Q: The target is uncharacterized protein C1840.07c from Schizosaccharomyces pombe.

Target sequence: YFNVNQLFDHEFIKVFPNFKGNVEAKIKYPTVVYAIGDIHGDFPNALDVLSAAGVVSPVFPHEWTAGNATLVQTGDVVDRGPDTRKLFRWFNDLHKQAEKHGGRVVRLLGNHEFMNAKGDWRYVHPGDKASYPEPSEENRIIDWGHSGEIGNLLLSEYNVTYKDNTTGSHFMHAGLSPEWAYREETVNELGKELLSHFMSREKIPEYLEDFWAIEGPMWYRGLAQLSEEEACEVALNVTKTLNVNRLVMGHTPQFHGIVSRCEGRILLIDTGLCSAYAGERAVLRISQNDTDSIVEAVYRGKIVKL

Starting minibinder sequence: SPETQMLQFLIYLIDELIWFVERAKKLIKQGKYDEAEYLLELVEEEVRFLKEEAEKLRKEGHEEAAKRVEEVAKKLKELIKELKELLEKGDYEEAIELLRKMLELIRKLAEEIYKLAREE

The predicted pose of the binder on its target:
Amino acid sequence: YFNVNQLFDHEFIKVFPNFKGNVEAKIKYPTVVYAIGDIHGDFPNALDVLSAAGVVSPVFPHEWTAGNATLVQTGDVVDRGPDTRKLFRWFNDLHKQAEKHGGRVVRLLGNHEFMNAKGDWRYVHPGDKASYPEPSEENRIIDWGHSGEIGNLLLSEYNVTYKDNTTGSHFMHAGLSPEWAYREETVNELGKELLSHFMSREKIPEYLEDFWAIEGPMWYRGLAQLSEEEACEVALNVTKTLNVNRLVMGHTPQFHGIVSRCEGRILLIDTGLCSAYAGERAVLRISQNDTDSIVEAVYRGKIVKL
Amino acid sequence: SPETQMLQFLIYLIDELIWFVERAKKLIKQGKYDEAEYLLELVEEEVRFLKEEAEKLRKEGHEEAAKRVEEVAKKLKELIKELKELLEKGDYEEAIELLRKMLELIRKLAEEIYKLAREE
Repeated sequence: YFNVNQLFDHEFIKVFPNFKGNVEAKIKYPTVVYAIGDIHGDFPNALDVLSAAGVVSPVFPHEWTAGNATLVQTGDVVDRGPDTRKLFRWFNDLHKQAEKHGGRVVRLLGNHEFMNAKGDWRYVHPGDKASYPEPSEENRIIDWGHSGEIGNLLLSEYNVTYKDNTTGSHFMHAGLSPEWAYREETVNELGKELLSHFMSREKIPEYLEDFWAIEGPMWYRGLAQLSEEEACEVALNVTKTLNVNRLVMGHTPQFHGIVSRCEGRILLIDTGLCSAYAGERAVLRISQNDTDSIVEAVYRGKIVKL
Repeated sequence: SPETQMLQFLIYLIDELIWFVERAKKLIKQGKYDEAEYLLELVEEEVRFLKEEAEKLRKEGHEEAAKRVEEVAKKLKELIKELKELLEKGDYEEAIELLRKMLELIRKLAEEIYKLAREE
């Protein structure tokens, strides 16, 4: 992303044809929120789409270029691909860089992070394990625990949900049923408690069973999988309960790109971007001013209004 | 409930299988055969995990459900093998029909497991 005040000729516009469009959007819409779904250990593909969206530099060391914007990453960074540690470190560094410009990187927990914390490694890529010195499994256990680099990040920097009041948007990994939307104020603390129990290899206490259940915040797929009519009934209830305009979630793959349901109240942003899924690579962009918002899917080489 | 949590991962696996098999079918219709083959490797791994979930069901006393999951996992493994042969021969219309047969089998299992989750 270029600073407009540093451009003195039209050659930068010709070399970067999308750059003028991004500058105009930022001037007209001073608040911009980006969101990226499930990454599953694929650093090159995350870099490809985030750099295409102007969030990070395509040139090493791939630093933050989105100024005071917010980037929301909706979980499932781990599993299926090898670049887990690199990705966690990269997003943490991007957050620190973004803060210097008044921006931020909001990082949310996916169900695969909980599975890894509890020791359920069925989807862990061999390259992820191999990133640790021998004995790699013991060192990975430590890293995902209370005293590890990843474990400390998850406990201190990650939430289950994020509500962005400026854009009226609610972000999470899986989804909220109406019951859990009614209790949304409890979700982040319950997620932290569950994560801590999992890292300690403790039996899940009774009061957390419904949280971890298939209809709970880490697994619920109703907004993605119900019929359009049924999902919209849920979304109308949930958006009213949360006092937001839209619900953004990953978890349920949409391999052809970002999907909008219920007149934009449901945004499904898991596009299977990792090479294991061979899905589209997309970033959600919400641009907001005092009276209006533009919601777009940003792909490599095109932007689609949703 | 503890019973809902016991079945949680099995339902997740079934959902992932439906998504991957549907995607593979679409890729074959689009002529993207290498990408379809890659997804079928993921489907094979998910089918292997079905057998592991059947063992958990058996340990918790759900012998009939465990047997049903094992039967579906075995049949899916056989269908995947047949599917790979069809793709090697370029018999893409037969491959698409086989994928539809796999989806029917998976969706029927889904109904059975969802019913079990309600009863628990």

A: All structures and binding outcomes discussed here are computed predictions, not measurements.

Q: What does D15→E do in the binder's first helix?

A: D15 forms a salt bridge with target R221. Predicted binding is improved, so this variant becomes the template, the design on which subsequent substitutions are made. E15 keeps the bridge, while binder Q8 and E35 gain packing against target A213 and A278, respectively. The longer side chain may reach the arginine more comfortably.

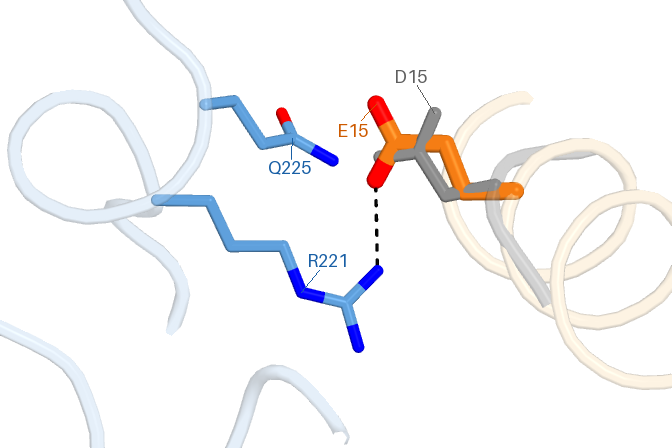
D15→E beside target R221 and Q225, with the old side chain gray, the new one orange and target residues blue. Here and below, any dashes link polar atoms that lie close in one sampled model; only those that persist from model to model count as bonds in the text.

Q: What about W19→Y, one turn along?

A: W19 rests against target T252, P253 and F255. Tyrosine improves predicted binding and joins the template. It retains that packing and hydrogen bonds to target Q225, as binder E15 now does too. This patch seems to suit an aromatic ring with a polar tip.

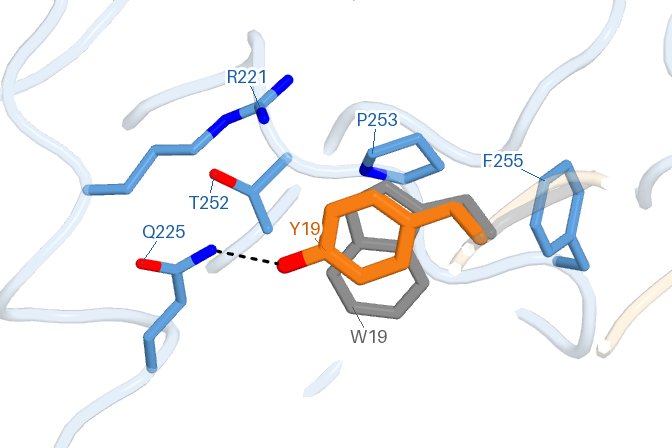
W19→Y with target R221, Q225, T252, P253 and F255.

Q: And Q8→I, earlier in that helix?

A: In the template, Q8 touches target I214. Predicted binding is essentially unchanged, so glutamine stays. Isoleucine contacts target W212, A213 and W219 instead, but binder F9 and L42 each lose some packing, perhaps offsetting the gain.

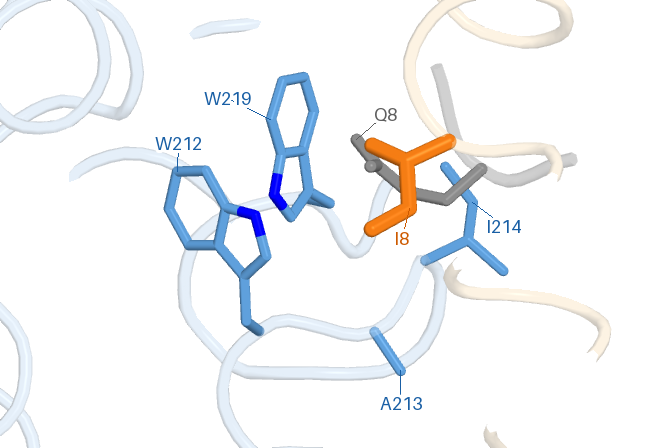
Q8→I with target W212, A213, I214 and W219.

Q: How does E53→G fare in the second helix?

A: E53 makes a salt bridge with target R122. Predicted binding is greatly reduced, and the template keeps E53. The variant cannot be placed reliably on the target. Glycine removes the charge pair and tends to destabilize helices, and either effect could contribute.

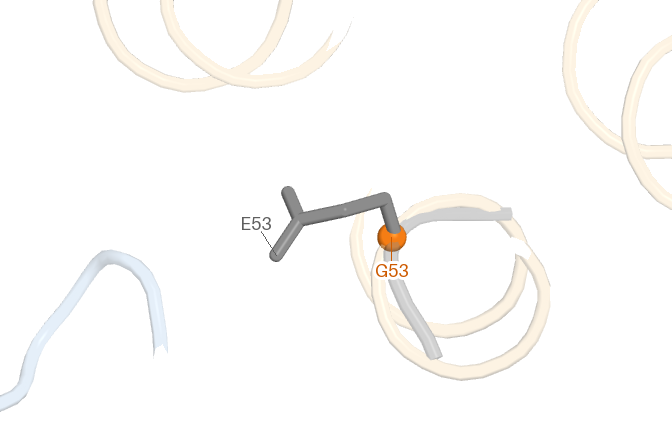
E53→G, with the old binder superimposed on the new pose.

Q: What happens with T4→W, near the start of the first helix?

A: T4 has no consistent partner on the target. The substitution leaves predicted binding about the same and is not kept. Tryptophan only grazes target I214, probably burying too little of its ring to matter.

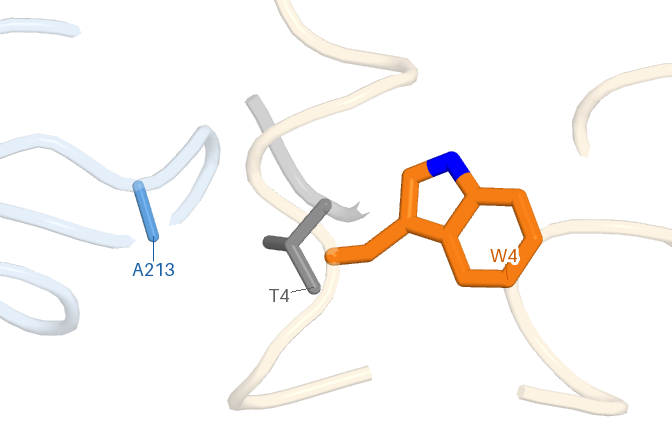
T4→W near target A213.

Q: And T4→K, replacing the same unengaged threonine?

A: Predicted binding is again unchanged, so T4 remains. Lysine forms a salt bridge with target D210, but binder E15 loses its bond to target Q225, and binder Y19 its contact with target F255. An exposed charge pair may be worth no more than those losses.

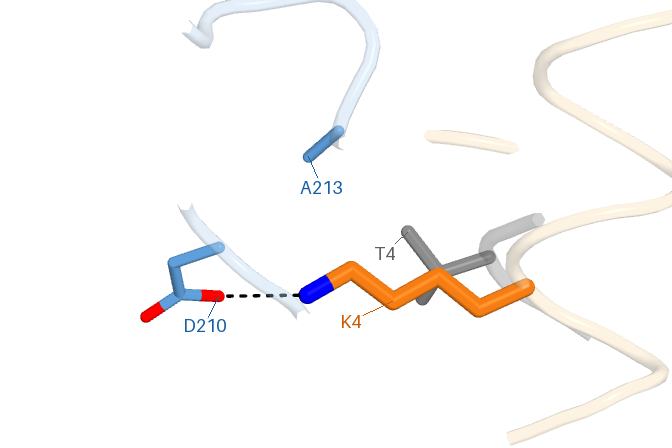
T4→K near target D210 and A213.

Q: What does Q8→L do?

A: Q8 still lies against target I214. This round improves predicted binding, and L8 enters the template. Leucine keeps that contact and adds target W212, A213 and W219, while binder Q5 gains a hydrogen bond to the target W212 backbone. Since the similarly hydrophobic isoleucine makes no difference, shape probably matters: leucine branches farther from the backbone and spans the whole patch.

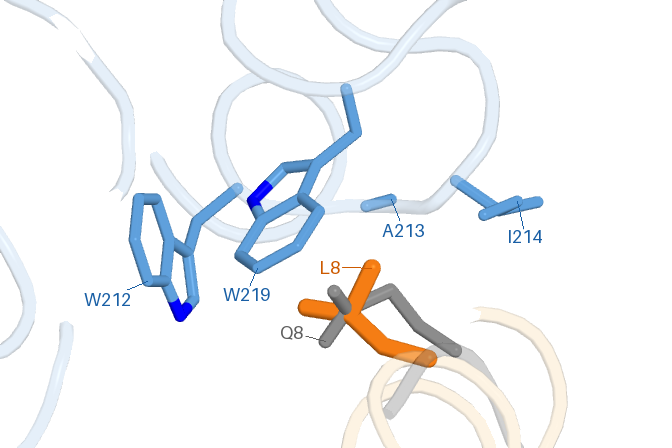
Q8→L with target W212, A213, I214 and W219.

Q: What about Y19→S/E46→L, one in each helix?

A: Y19 bonds to target Q225 and covers target T252, P253 and F255. E46 pairs with target R80 and both hydrogen bonds to and leans on target Y123. Predicted binding is sharply reduced, and neither substitution is kept. No trustworthy arrangement of the complex emerges. Losing both a ring and a salt bridge is a plausible cause, but their shares cannot be separated.

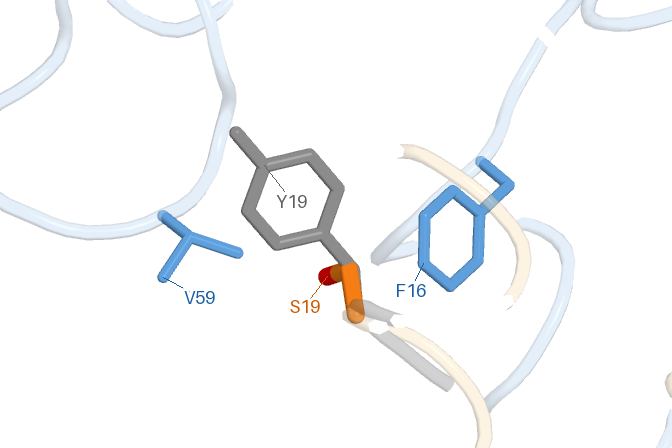
Y19→S near target F16 and V59, with the old binder superimposed on the new pose.

Q: How about Y19→F/F20→M in the first helix?

A: Y19 has the contacts just described, and F20 sits against target Y277. With predicted binding unchanged, the template stands. F19 lacks the hydrogen bond but keeps the ring's packing and adds target R221, while M20 still meets target Y277. Binder E16 also gains a hydrogen bond to that tyrosine, so new contacts may compensate for the missing hydroxyl.

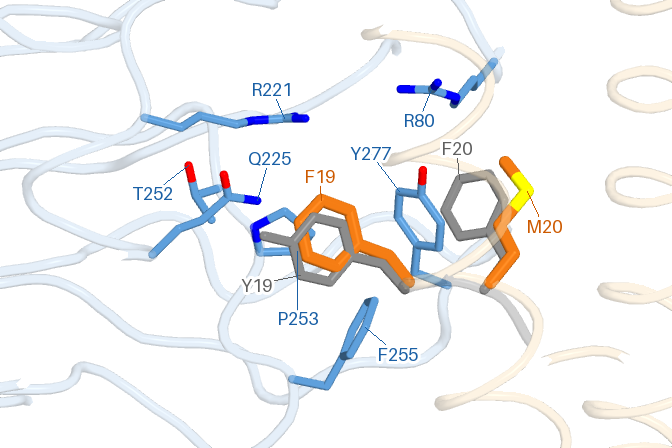
Y19→F/F20→M with target R80, R221, Q225, T252, P253, F255 and Y277.

Q: What comes of L8→V/Y19→L/E45→Q?

A: L8 spans target W212, A213, I214 and W219, Y19 engages target Q225 and the patch around P253, and E45, in the second helix, brushes target R122. Together the substitutions reduce predicted binding and are dropped. V8 keeps only target I214 and W219, and L19 only target P253, although Q45 hydrogen bonds to the target R122 backbone. Thinner packing probably outweighs that bond, but no single substitution can be blamed.

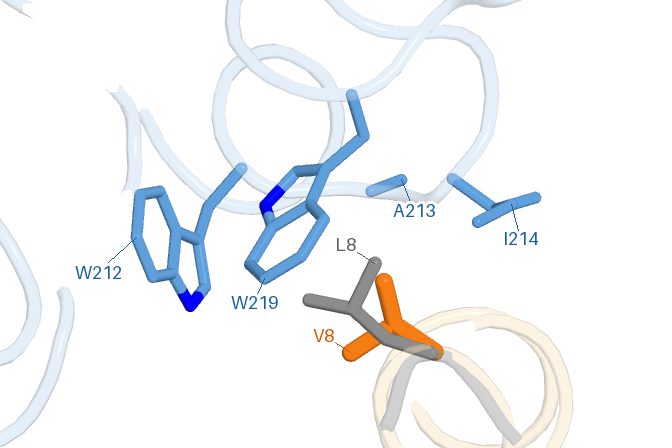
L8→V with target W212, A213, I214 and W219.

Q: And Q5→E/K26→E, at opposite ends of the first helix?

A: Q5 hydrogen bonds to the target W212 backbone, and K26 lies against target H256. Predicted binding is improved, and the template takes both. E5 forms a salt bridge with target K118 while bonding to and packing against target W212. E26 hydrogen bonds to target H256. Both carboxylates appear to find complementary partners, though either could account for the gain.

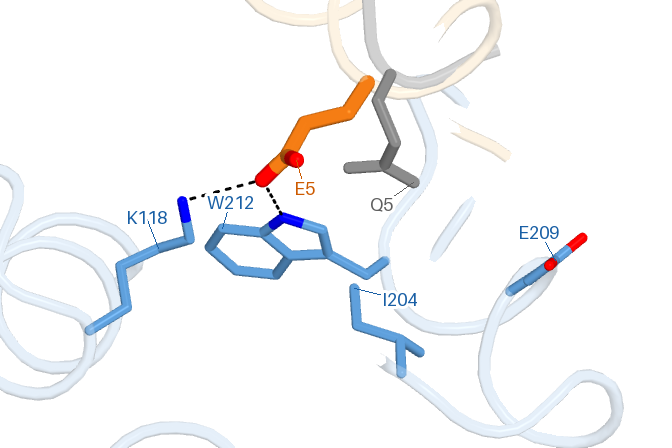
Q5→E with target K118, I204, E209 and W212.

Q: What does L39→V do in the second helix?

A: L39 makes only glancing contact with target A276 and Y277. Predicted binding holds level, so leucine stays. Valine settles against target Y277, but binder F20, L27 and Y38 each lose packing, which may cancel any benefit.

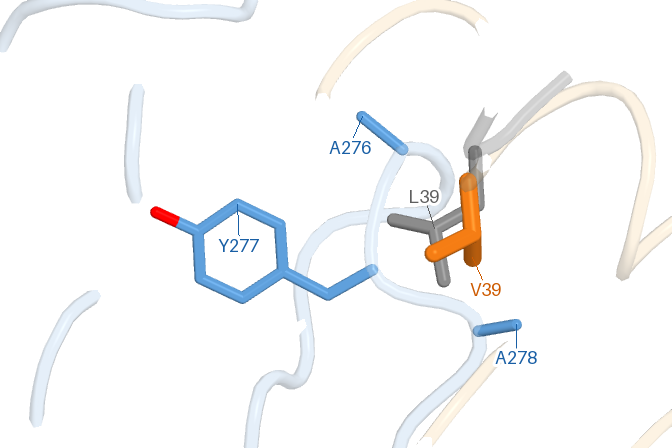
L39→V with target A276, Y277 and A278.

Q: And K56→E, farther along that helix?

A: K56 puts a positive charge near target R122. Reversing it leaves predicted binding unchanged, and the template keeps lysine. E56 finds no lasting partner. The repulsion it removes may be weak, as is common between solvent-exposed charges.

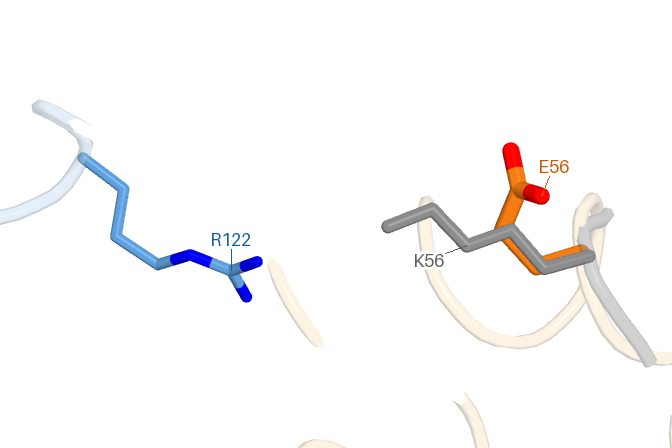
K56→E near target R122.

Q: What happens with Y12→H/E46→F/F49→M?

A: In the first helix, Y12 hydrogen bonds to target H112 and nestles against target Y123, W219 and R221. In the second, E46 engages target R80 and Y123, and F49 covers target R122 and Y123. Predicted binding is greatly reduced, so the template stands. H12 hydrogen bonds to target H112 and R221, and M49 keeps the old partners, but F46 retains only packing against target Y123. Binder E5, L8 and I11 also lose packing. The missing salt bridge to target R80 is a plausible cause, though this round does not isolate it.

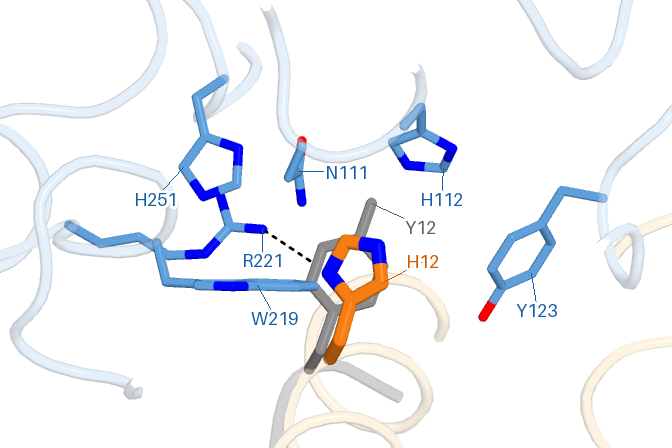
Y12→H with target N111, H112, Y123, W219, R221 and H251.

Q: Which design ranks best overall?

A: The template carrying Q5→E/Q8→L/D15→E/W19→Y/K26→E. Its predicted binding is greatly improved over the start, and its interface is modelled with confidence.

Final sequence: SPETEMLLFLIYLIEELIYFVERAKELIKQGKYDEAEYLLELVEEEVRFLKEEAEKLRKEGHEEAAKRVEEVAKKLKELIKELKELLEKGDYEEAIELLRKMLELIRKLAEEIYKLAREE

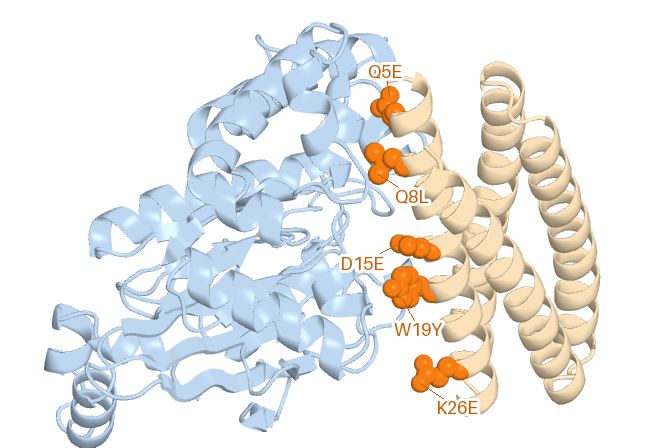
The final complex, with the target pale blue, the binder pale orange and side chains that differ from the start as orange spheres.

Q: What does this target want from a binder?

A: The predictions favor acidic side chains facing the target's basic ones: binder E5 at target K118, E15 at R221, E16 at R80 and R221, E46 at R80, and E53 at R122. Binder E26 adds a hydrogen bond to target H256.

They also favor well-fitted packing: leucine at binder position 8 for the patch around target W212 and W219, and a ring at position 19 for target T252, P253 and F255. There tyrosine outranks tryptophan, and phenylalanine is tolerated alongside M20. Binder Y12 and F49 meet target Y123 and binder F20 meets target Y277, though none is varied alone.

The predictions argue against glycine at binder position 53, and against combinations that make position 46 hydrophobic or shrink positions 8 and 19. The substitutions tried at positions 4, 39 and 56 make little difference, so an added contact does not by itself improve predicted binding.